An arginine on one of the target's strands reaches two nanobody loops at once, in a site where positive charges surround a small hydrophobic patch. The target is a fibronectin type-III domain-containing protein from Actinomycetota, possibly just one domain of it. All structures and effects on binding here are computed, not tested in a laboratory.

Target: MSHAAAPGGSSCTTTGATGCTITGLVNGTTYTVTVTATNTVGTSAPSDPSNPVTPSAPSPGPQPSAKKVQKPRDVRGKPPVRIKVAGTTVLTGRNALTNADQRIRTGVQVRIKGTRAQGEVRYYRIIRGPKGKVSIRTYGRPGLKVILVQSAPATDAYKPYRLRTVYVNGAKR

Starting nanobody: QVQLVESGGGLVQAGGSLRLSCAASGFTVSDFYMYWYRQAPGKEREWVAAIDSDDDGTEYADSVKGRFTISRDNAKNTVYLQMNSLKPEDTAVYYCYVNIDGKYWGQGTQVTVSA

In silico complex, binder last:
Amino acid sequence: MSHAAAPGGSSCTTTGATGCTITGLVNGTTYTVTVTATNTVGTSAPSDPSNPVTPSAPSPGPQPSAKKVQKPRDVRGKPPVRIKVAGTTVLTGRNALTNADQRIRTGVQVRIKGTRAQGEVRYYRIIRGPKGKVSIRTYGRPGLKVILVQSAPATDAYKPYRLRTVYVNGAKR
Amino acid sequence: QVQLVESGGGLVQAGGSLRLSCAASGFTVSDFYMYWYRQAPGKEREWVAAIDSDDDGTEYADSVKGRFTISRDNAKNTVYLQMNSLKPEDTAVYYCYVNIDGKYWGQGTQVTVSA
């Protein structure tokens, strides 16, 4: 198959591969690309043109490399050391972001010894506030297990962020 | 975004077996308790089974104990419900469920057990 850039007539051709590199393009000139395929019967009509691209000179800057570690930007995105046995504890602070400027998503489950169906009960309450704030209110019941998962999606430059923290009767496990 | 997609339902004779699958995306199934529920025609949705996040502990409704087994495959991000010794009263739409930052249900898969 053949890939042709317009204007200027630059092209590349491959046998069996799905792509090739067009050389000879002029930096600063906007191009579109069309594709044809050729077999023993003949050559196909050109594809619709690609979205426009404007090549630039490569600079001796960063090359694509392994993605960076994503982590909370500040204390608002960090899990608490403990959950109060009775009282309100912030799990994720308001407007908590990662160093990739991603909002930290907070998943919470609570299990109470001797129960199987999960939902808020008289022994805890999950409070979801504006801009991603999440708190837990607890009422002193022993046998609480809290599963906290804080996450953010991958970006072009960063690996995904995920941290799982488990609390039993308020203490980290 | 969280999605749960059930499959594996169908028509089976009493005494038969089926295996349901719940493919999850947008979260990791090993992080959270995962649940199966069912809803028979004209009845409220009822809990069937749960699987623990930490040590794969399982819990079952009394009506299915010894016949149903919940499990998961973390590499496939999938939860299963193996249903053996099926009875006509097991006829229902079966749903996968998780409650993490909201309540998430799959679309359901129909199980029909004929006498």

That arginine is R164, and the patch includes I147 and V149. Numbering is sequential along each chain; residues named below 105 belong to the binder, the rest to the target. Each round edits the best design so far, called the parent.

## Round 1: I100→L

The binder's I100, in CDR3, rests against the target's Q109, while its backbone hydrogen-bonds to V108 and R128. Can its isomer leucine stand in?

The modelled interface deteriorates sharply, and no reliable pose emerges. Leucine branches farther from the backbone, so shape may matter, but there are no contacts to confirm this.

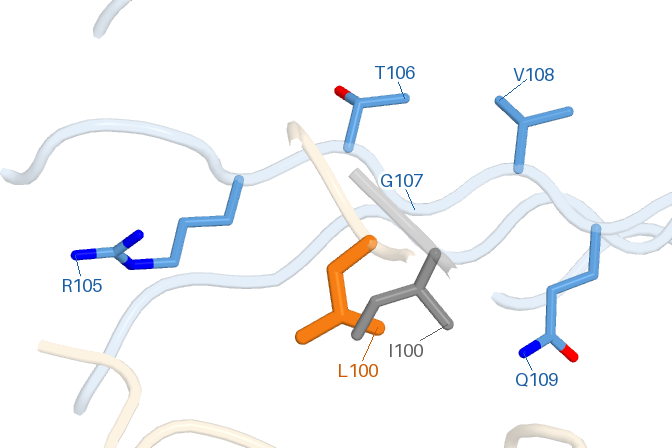
I100→L near the target's G107, V108 and Q109, with the old side chain gray, the new one orange and target residues blue. In every panel, a dashed line is a polar contact in that particular model; the text counts only contacts that most of the models share.

## Round 2: F32→G + Y35→F

In CDR1, F32 lies over the target's G107, Q109 and V149, and Y35 touches Q118. What happens without the first ring and the second's hydroxyl?

The variant is far less likely to bind, by the model, which cannot place it with confidence. Losing the whole F32 side chain is the likelier cause, though the edits are not separated.

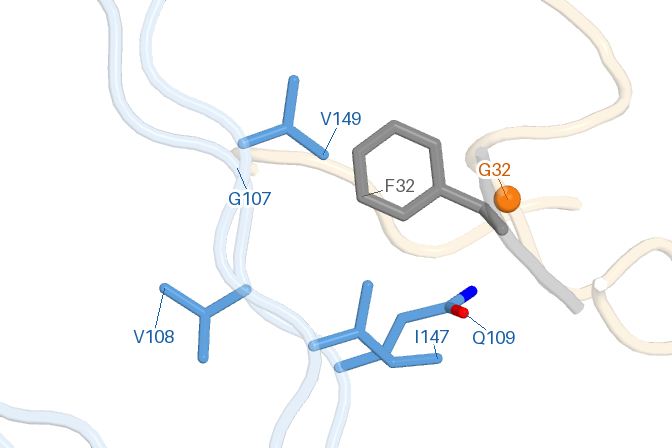
F32→G, laid onto the earlier design's pose, near the target's G107, Q109 and V149.

## Round 3: D31→L + S53→G

The binder's D31 forms salt bridges with the target's R162 and R164 and touches V149; S53, in CDR2, hydrogen-bonds to R164. Would less polar residues suit this corner?

The calculation strongly disfavors them, and the pose is again uncertain. Both edits remove partners of R164, plausibly leaving its charge poorly satisfied.

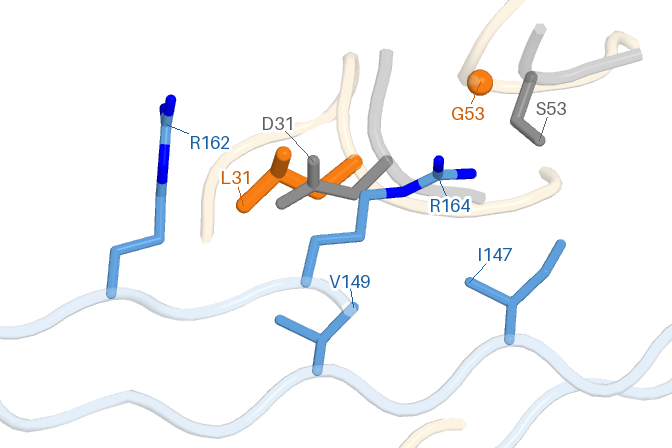
D31→L + S53→G beside the target's V149, R162 and R164.

## Round 4: I100→F

The parent is still the starting design, with I100 against the target's Q109. How does an aromatic ring fare there?

It outperforms isoleucine in silico, and F100 is carried forward. The ring lies on R105 and G107, and the backbone bonds persist. Elsewhere, the binder's F32 reaches I147, Y33 touches K145, and N99 gains a hydrogen bond to Q109. Glycine has no side chain, so G107 probably offers a flat surface that suits a ring.

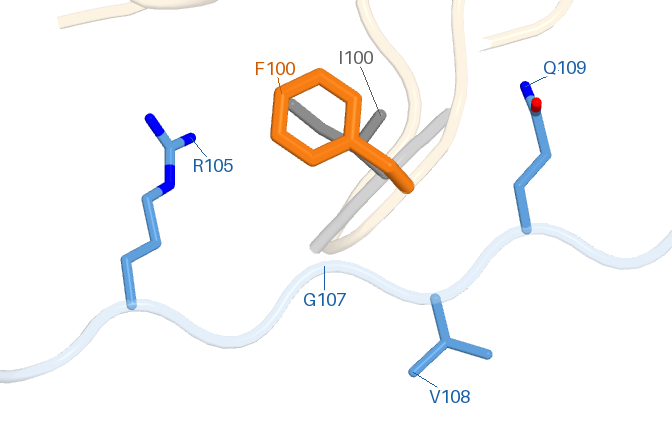
I100→F beside the target's R105, G107, V108 and Q109.

## Round 5: F32→Y + F100→W

The parent's F32 covers the target's G107, Q109, I147 and V149, while F100 lies on R105 and G107. Is there room to enlarge both rings?

This design is expected to be a much weaker binder. W100 keeps the old contacts, but Y32 misses I147, Y33 leaves K145, and Y35 loses its contact with A117. A hydroxyl may sit badly by the hydrophobic patch, though either edit could be responsible.

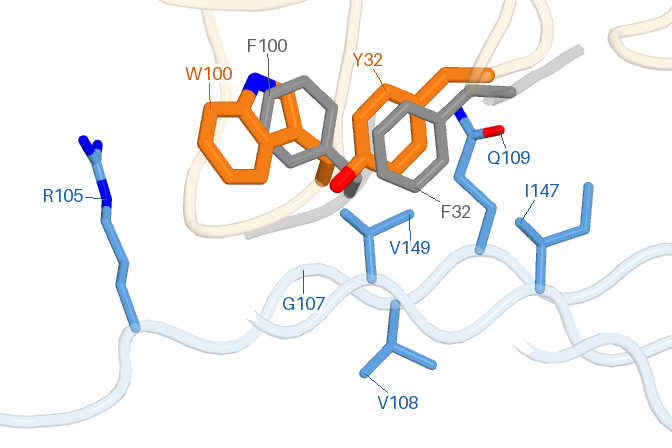
F32→Y + F100→W with the target's R105, G107, I147 and V149.

## Round 6: D31→E + Y33→E

D31 pairs with the target's R162 and R164. Y33 lies along Q109, R111, K145 and I147. Does so basic a surface welcome glutamates?

The variant underperforms badly in silico. E31 keeps R162 but loses R164. E33 pairs with R111 and gives up the ring's packing, while the binder's D52 trades K145 for R111 and E59 pairs with R116. New salt bridges apparently cannot make up for the lost fit.

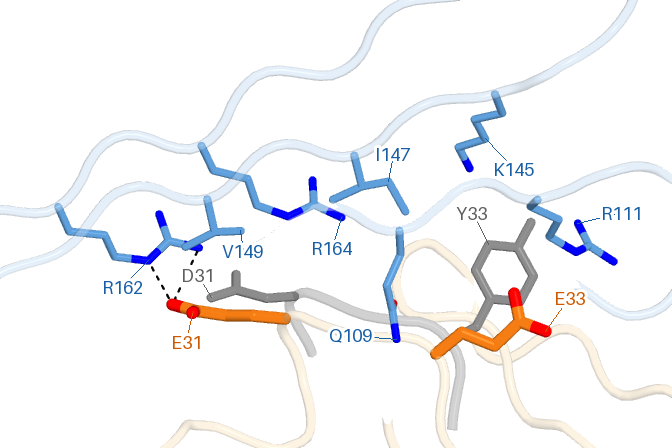
D31→E + Y33→E among the target's R111, K145, R162 and R164.

## Round 7: F32→Y + D101→Y

F32 reaches the target's I147 and V149, and D101, in CDR3, forms a salt bridge with R105. What do tyrosines do at these positions?

The modelled interface deteriorates. Y101 contacts R128 instead of R105, Y32 again misses I147, and D31 loses its salt bridge to R164. The repeated loss at I147 casts suspicion on Y32, but removing an acid may also cost something.

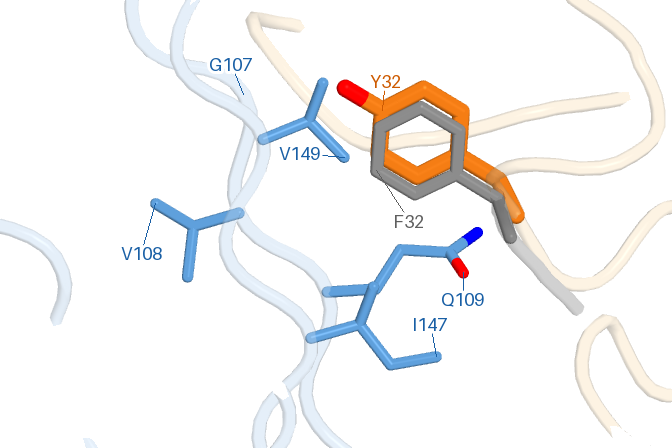
F32→Y near the target's Q109, I147 and V149.

## Round 8: D31→F

Besides pairing with the target's arginines, D31 touches V149. Could a ring use that hydrophobic neighbor?

By the model, the variant is less likely to bind. F31 rests on V149 and R162, but the salt bridges and the backbone bond to R164 vanish, as do the binder's contacts from F32 to I147 and Y35 to A117. This lone edit suggests that packing cannot replace the aspartate's charge pairing.

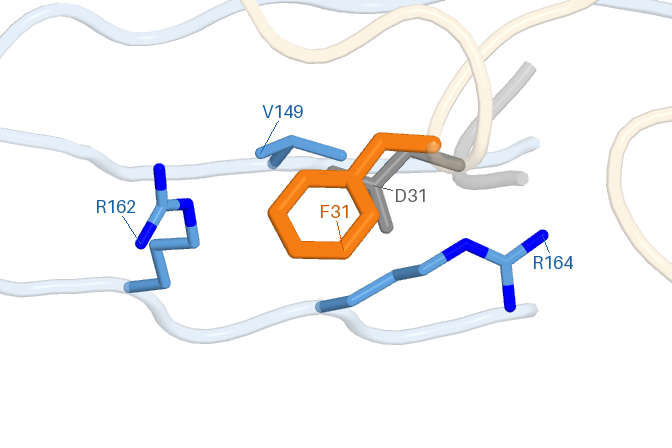
D31→F beside the target's V149, R162 and R164.

## Round 9: N99→D + F100→W

N99 hydrogen-bonds to the target's Q109 through side chain and backbone, and F100 covers R105 and G107. How do an acid and a larger ring compare?

They are disfavored by the calculation. D99 keeps only the backbone bond, perhaps because aspartate cannot donate a hydrogen bond as asparagine does. W100 again adds no contact, while D31 loses its R164 salt bridge and Y33 leaves K145. The blame cannot be divided.

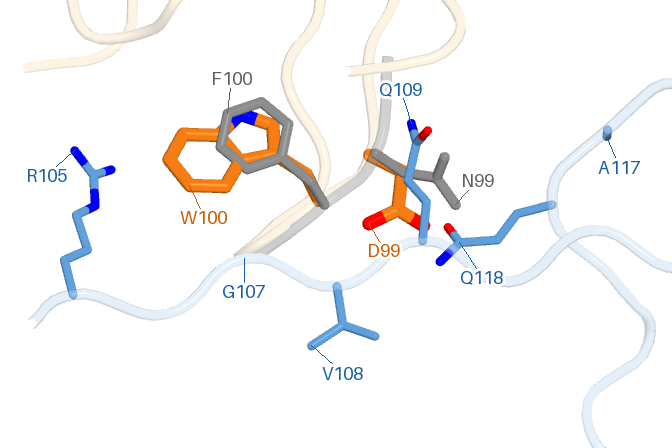
N99→D + F100→W near the target's R105, G107 and Q109.

## Round 10: F32→W + D56→G

F32 spans the target's G107, Q109, I147 and V149; D56, in CDR2, has no lasting contact. What follows from enlarging one and trimming the other?

The modelled interface improves, and both edits enter the parent. W32 keeps the old contacts and adds V108, while G56 stays clear of the target. The broader ring probably covers the strands more fully, without tyrosine's hydroxyl, although an indirect contribution from G56 remains possible.

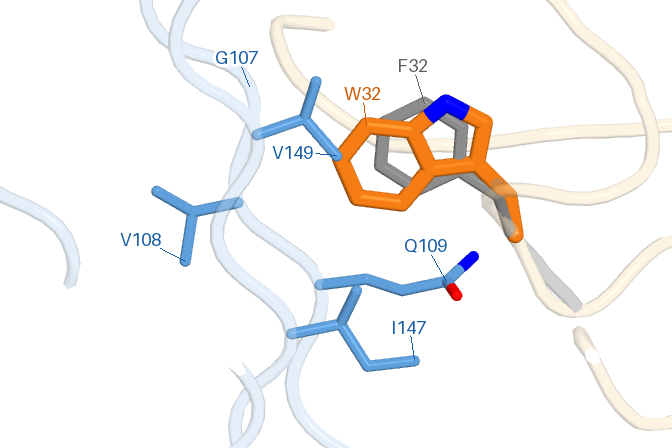
F32→W, with the old binder laid onto the new pose, beside the target's V108, I147 and V149.

## Round 11: F100→Y

In this parent, F100 rests on the target's G107, its backbone bonded to V108 and R128. Does an added hydroxyl matter?

Tyrosine is expected to give a weaker binder. The backbone bonds remain and D101 gains a salt bridge to R128, but the ring leaves G107. The hydroxyl may prevent it from lying flat.

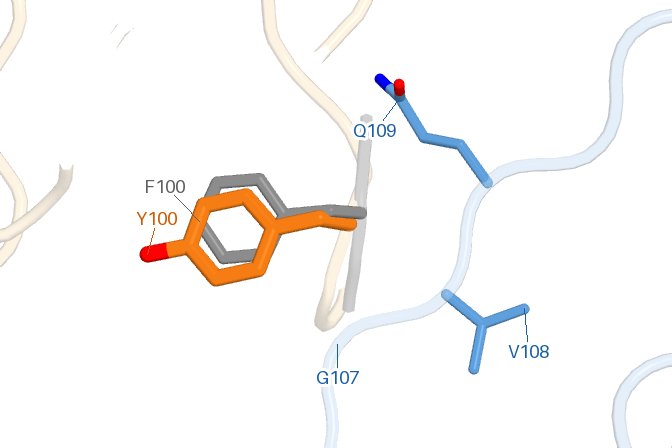
F100→Y near the target's G107, V108 and Q109.

## Round 12: F100→I

F100 still covers the target's G107. With W32 in place, can the original isoleucine serve?

It underperforms by a wide margin in silico. The backbone bonds survive, but the G107 contact and N99's side-chain bond to Q109 disappear. This mirrors round 4 and suggests that phenylalanine also helps seat the neighboring residue.

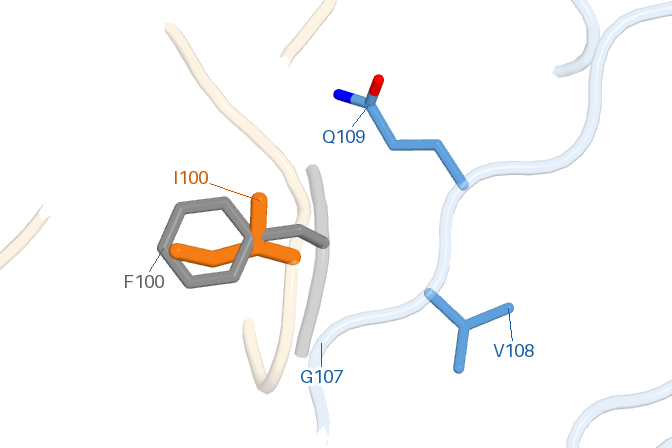
F100→I near the target's G107, V108 and Q109.

## Round 13: D31→P + S53→M

D31 now pairs with the target's R162 and touches V149 and R164, while S53 hydrogen-bonds to R164. What do proline and methionine make of these places?

The calculation disfavors the pair, and the pose shifts. P31 touches I147, V149 and R164, with a backbone bond to R111, but M53 finds no stable partner. New backbone bonds from the binder's G26 and S30 apparently fail to offset the lost salt bridge and the retreat of W32 and Y33 from I147.

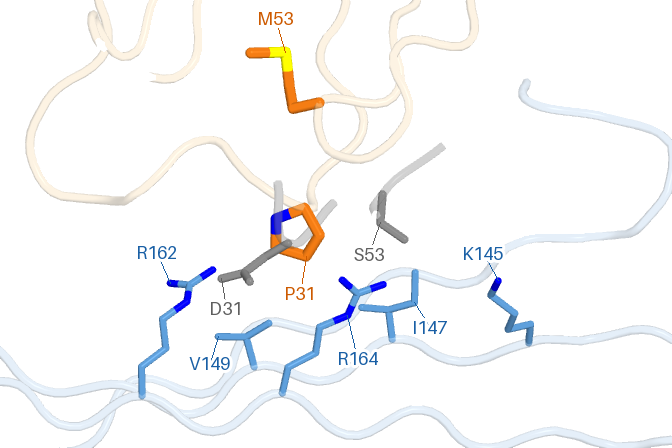
D31→P + S53→M among the target's I147, V149, R162 and R164.

## Round 14: D31→E + Y35→R

D31 contacts the target's V149, R162 and R164, and Y35 touches the loop residue A117. How do two long, charged side chains fare?

The modelled interface deteriorates greatly as the binder moves. E31 retains only R162, and R35 makes no lasting contact. Y33 leaves K145 and I147, and D52 switches from K145 to R111. That switch also accompanied E31 in round 6, hinting that the longer acid displaces the binder.

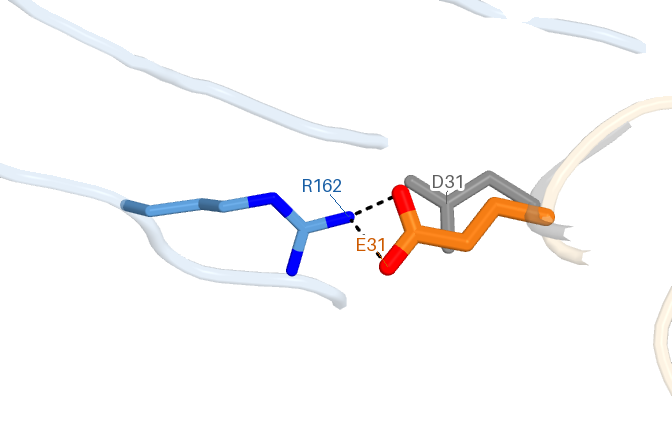
D31→E, with the old binder laid onto the new pose, beside the target's R162.

## Round 15: D52→L

The binder's D52, in CDR2, forms a salt bridge with the target's K145. Can a neutral residue of similar shape replace it?

The variant is less likely to bind, by the model. L52 only grazes R111, and Y33 loses its hydrogen bond to K145. The binder's G26, F100 and Y104 gain contacts with R105, but these seem not to repay the loss at the lysine.

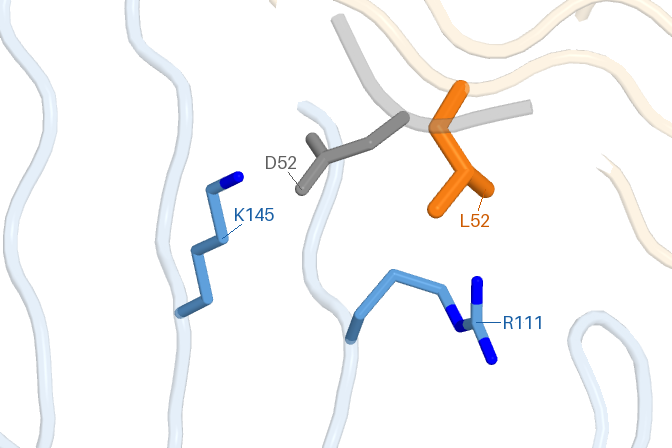
D52→L near the target's R111 and K145.

## Round 16: Y35→R + S53→P

Y35 touches the target's A117, and S53 hydrogen-bonds to R164. What do arginine and proline bring?

The pair outperforms the parent in silico, and both edits are kept. R35 retains A117 and forms a salt bridge with E120, an acid in a target helix. P53 trades the R164 bond for packing against I147, while Y33 loses its bond to K145. Either edit may drive the gain. R35 found no partner in round 14, so its value probably depends on the pose.

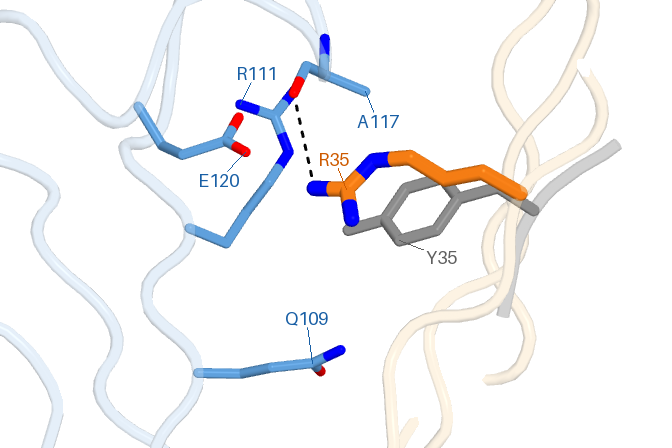
Y35→R with the target's A117 and E120.

## The resulting design

The best design overall carries F32→W + Y35→R + S53→P + D56→G + I100→F. It is expected to be a much stronger binder than the start, and its interface is predicted with confidence.

Final nanobody: QVQLVESGGGLVQAGGSLRLSCAASGFTVSDWYMRWYRQAPGKEREWVAAIDPDDGGTEYADSVKGRFTISRDNAKNTVYLQMNSLKPEDTAVYYCYVNFDGKYWGQGTQVTVSA

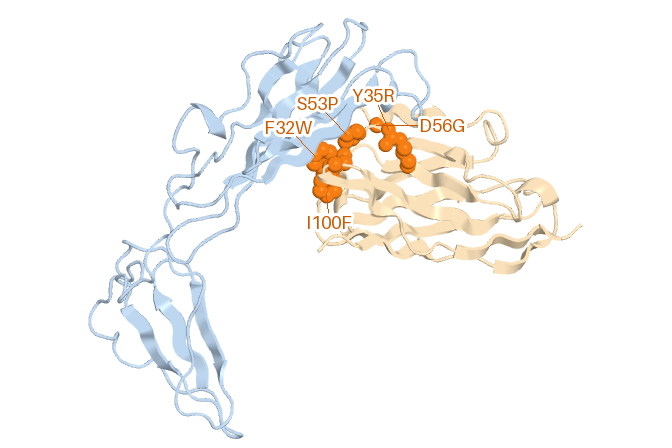
The final complex, with the target pale blue, the binder pale orange and side chains that differ from the start as orange spheres.

The predictions favor aromatic cover on the target's strands. Binder position 100 does best with phenylalanine over G107, its backbone bonded to V108 and R128. Tryptophan at 32 spans G107 to Q109, I147 and V149, with Y33 and N99 holding Q109.

Around that core, they favor short acids: D31 for the target's R162 and R164, D52 for K145, and the unedited D54 for K145 and R164. Arginine at 35, facing E120, and proline at 53, against I147, are supported only as a pair.

The calculations argue against leucine, isoleucine or tyrosine at 100, phenylalanine at 31 and leucine at 52. Glycine or tyrosine at 32, tryptophan at 100 and glutamate at 31 or 33 also look best avoided, though they appear only alongside other edits.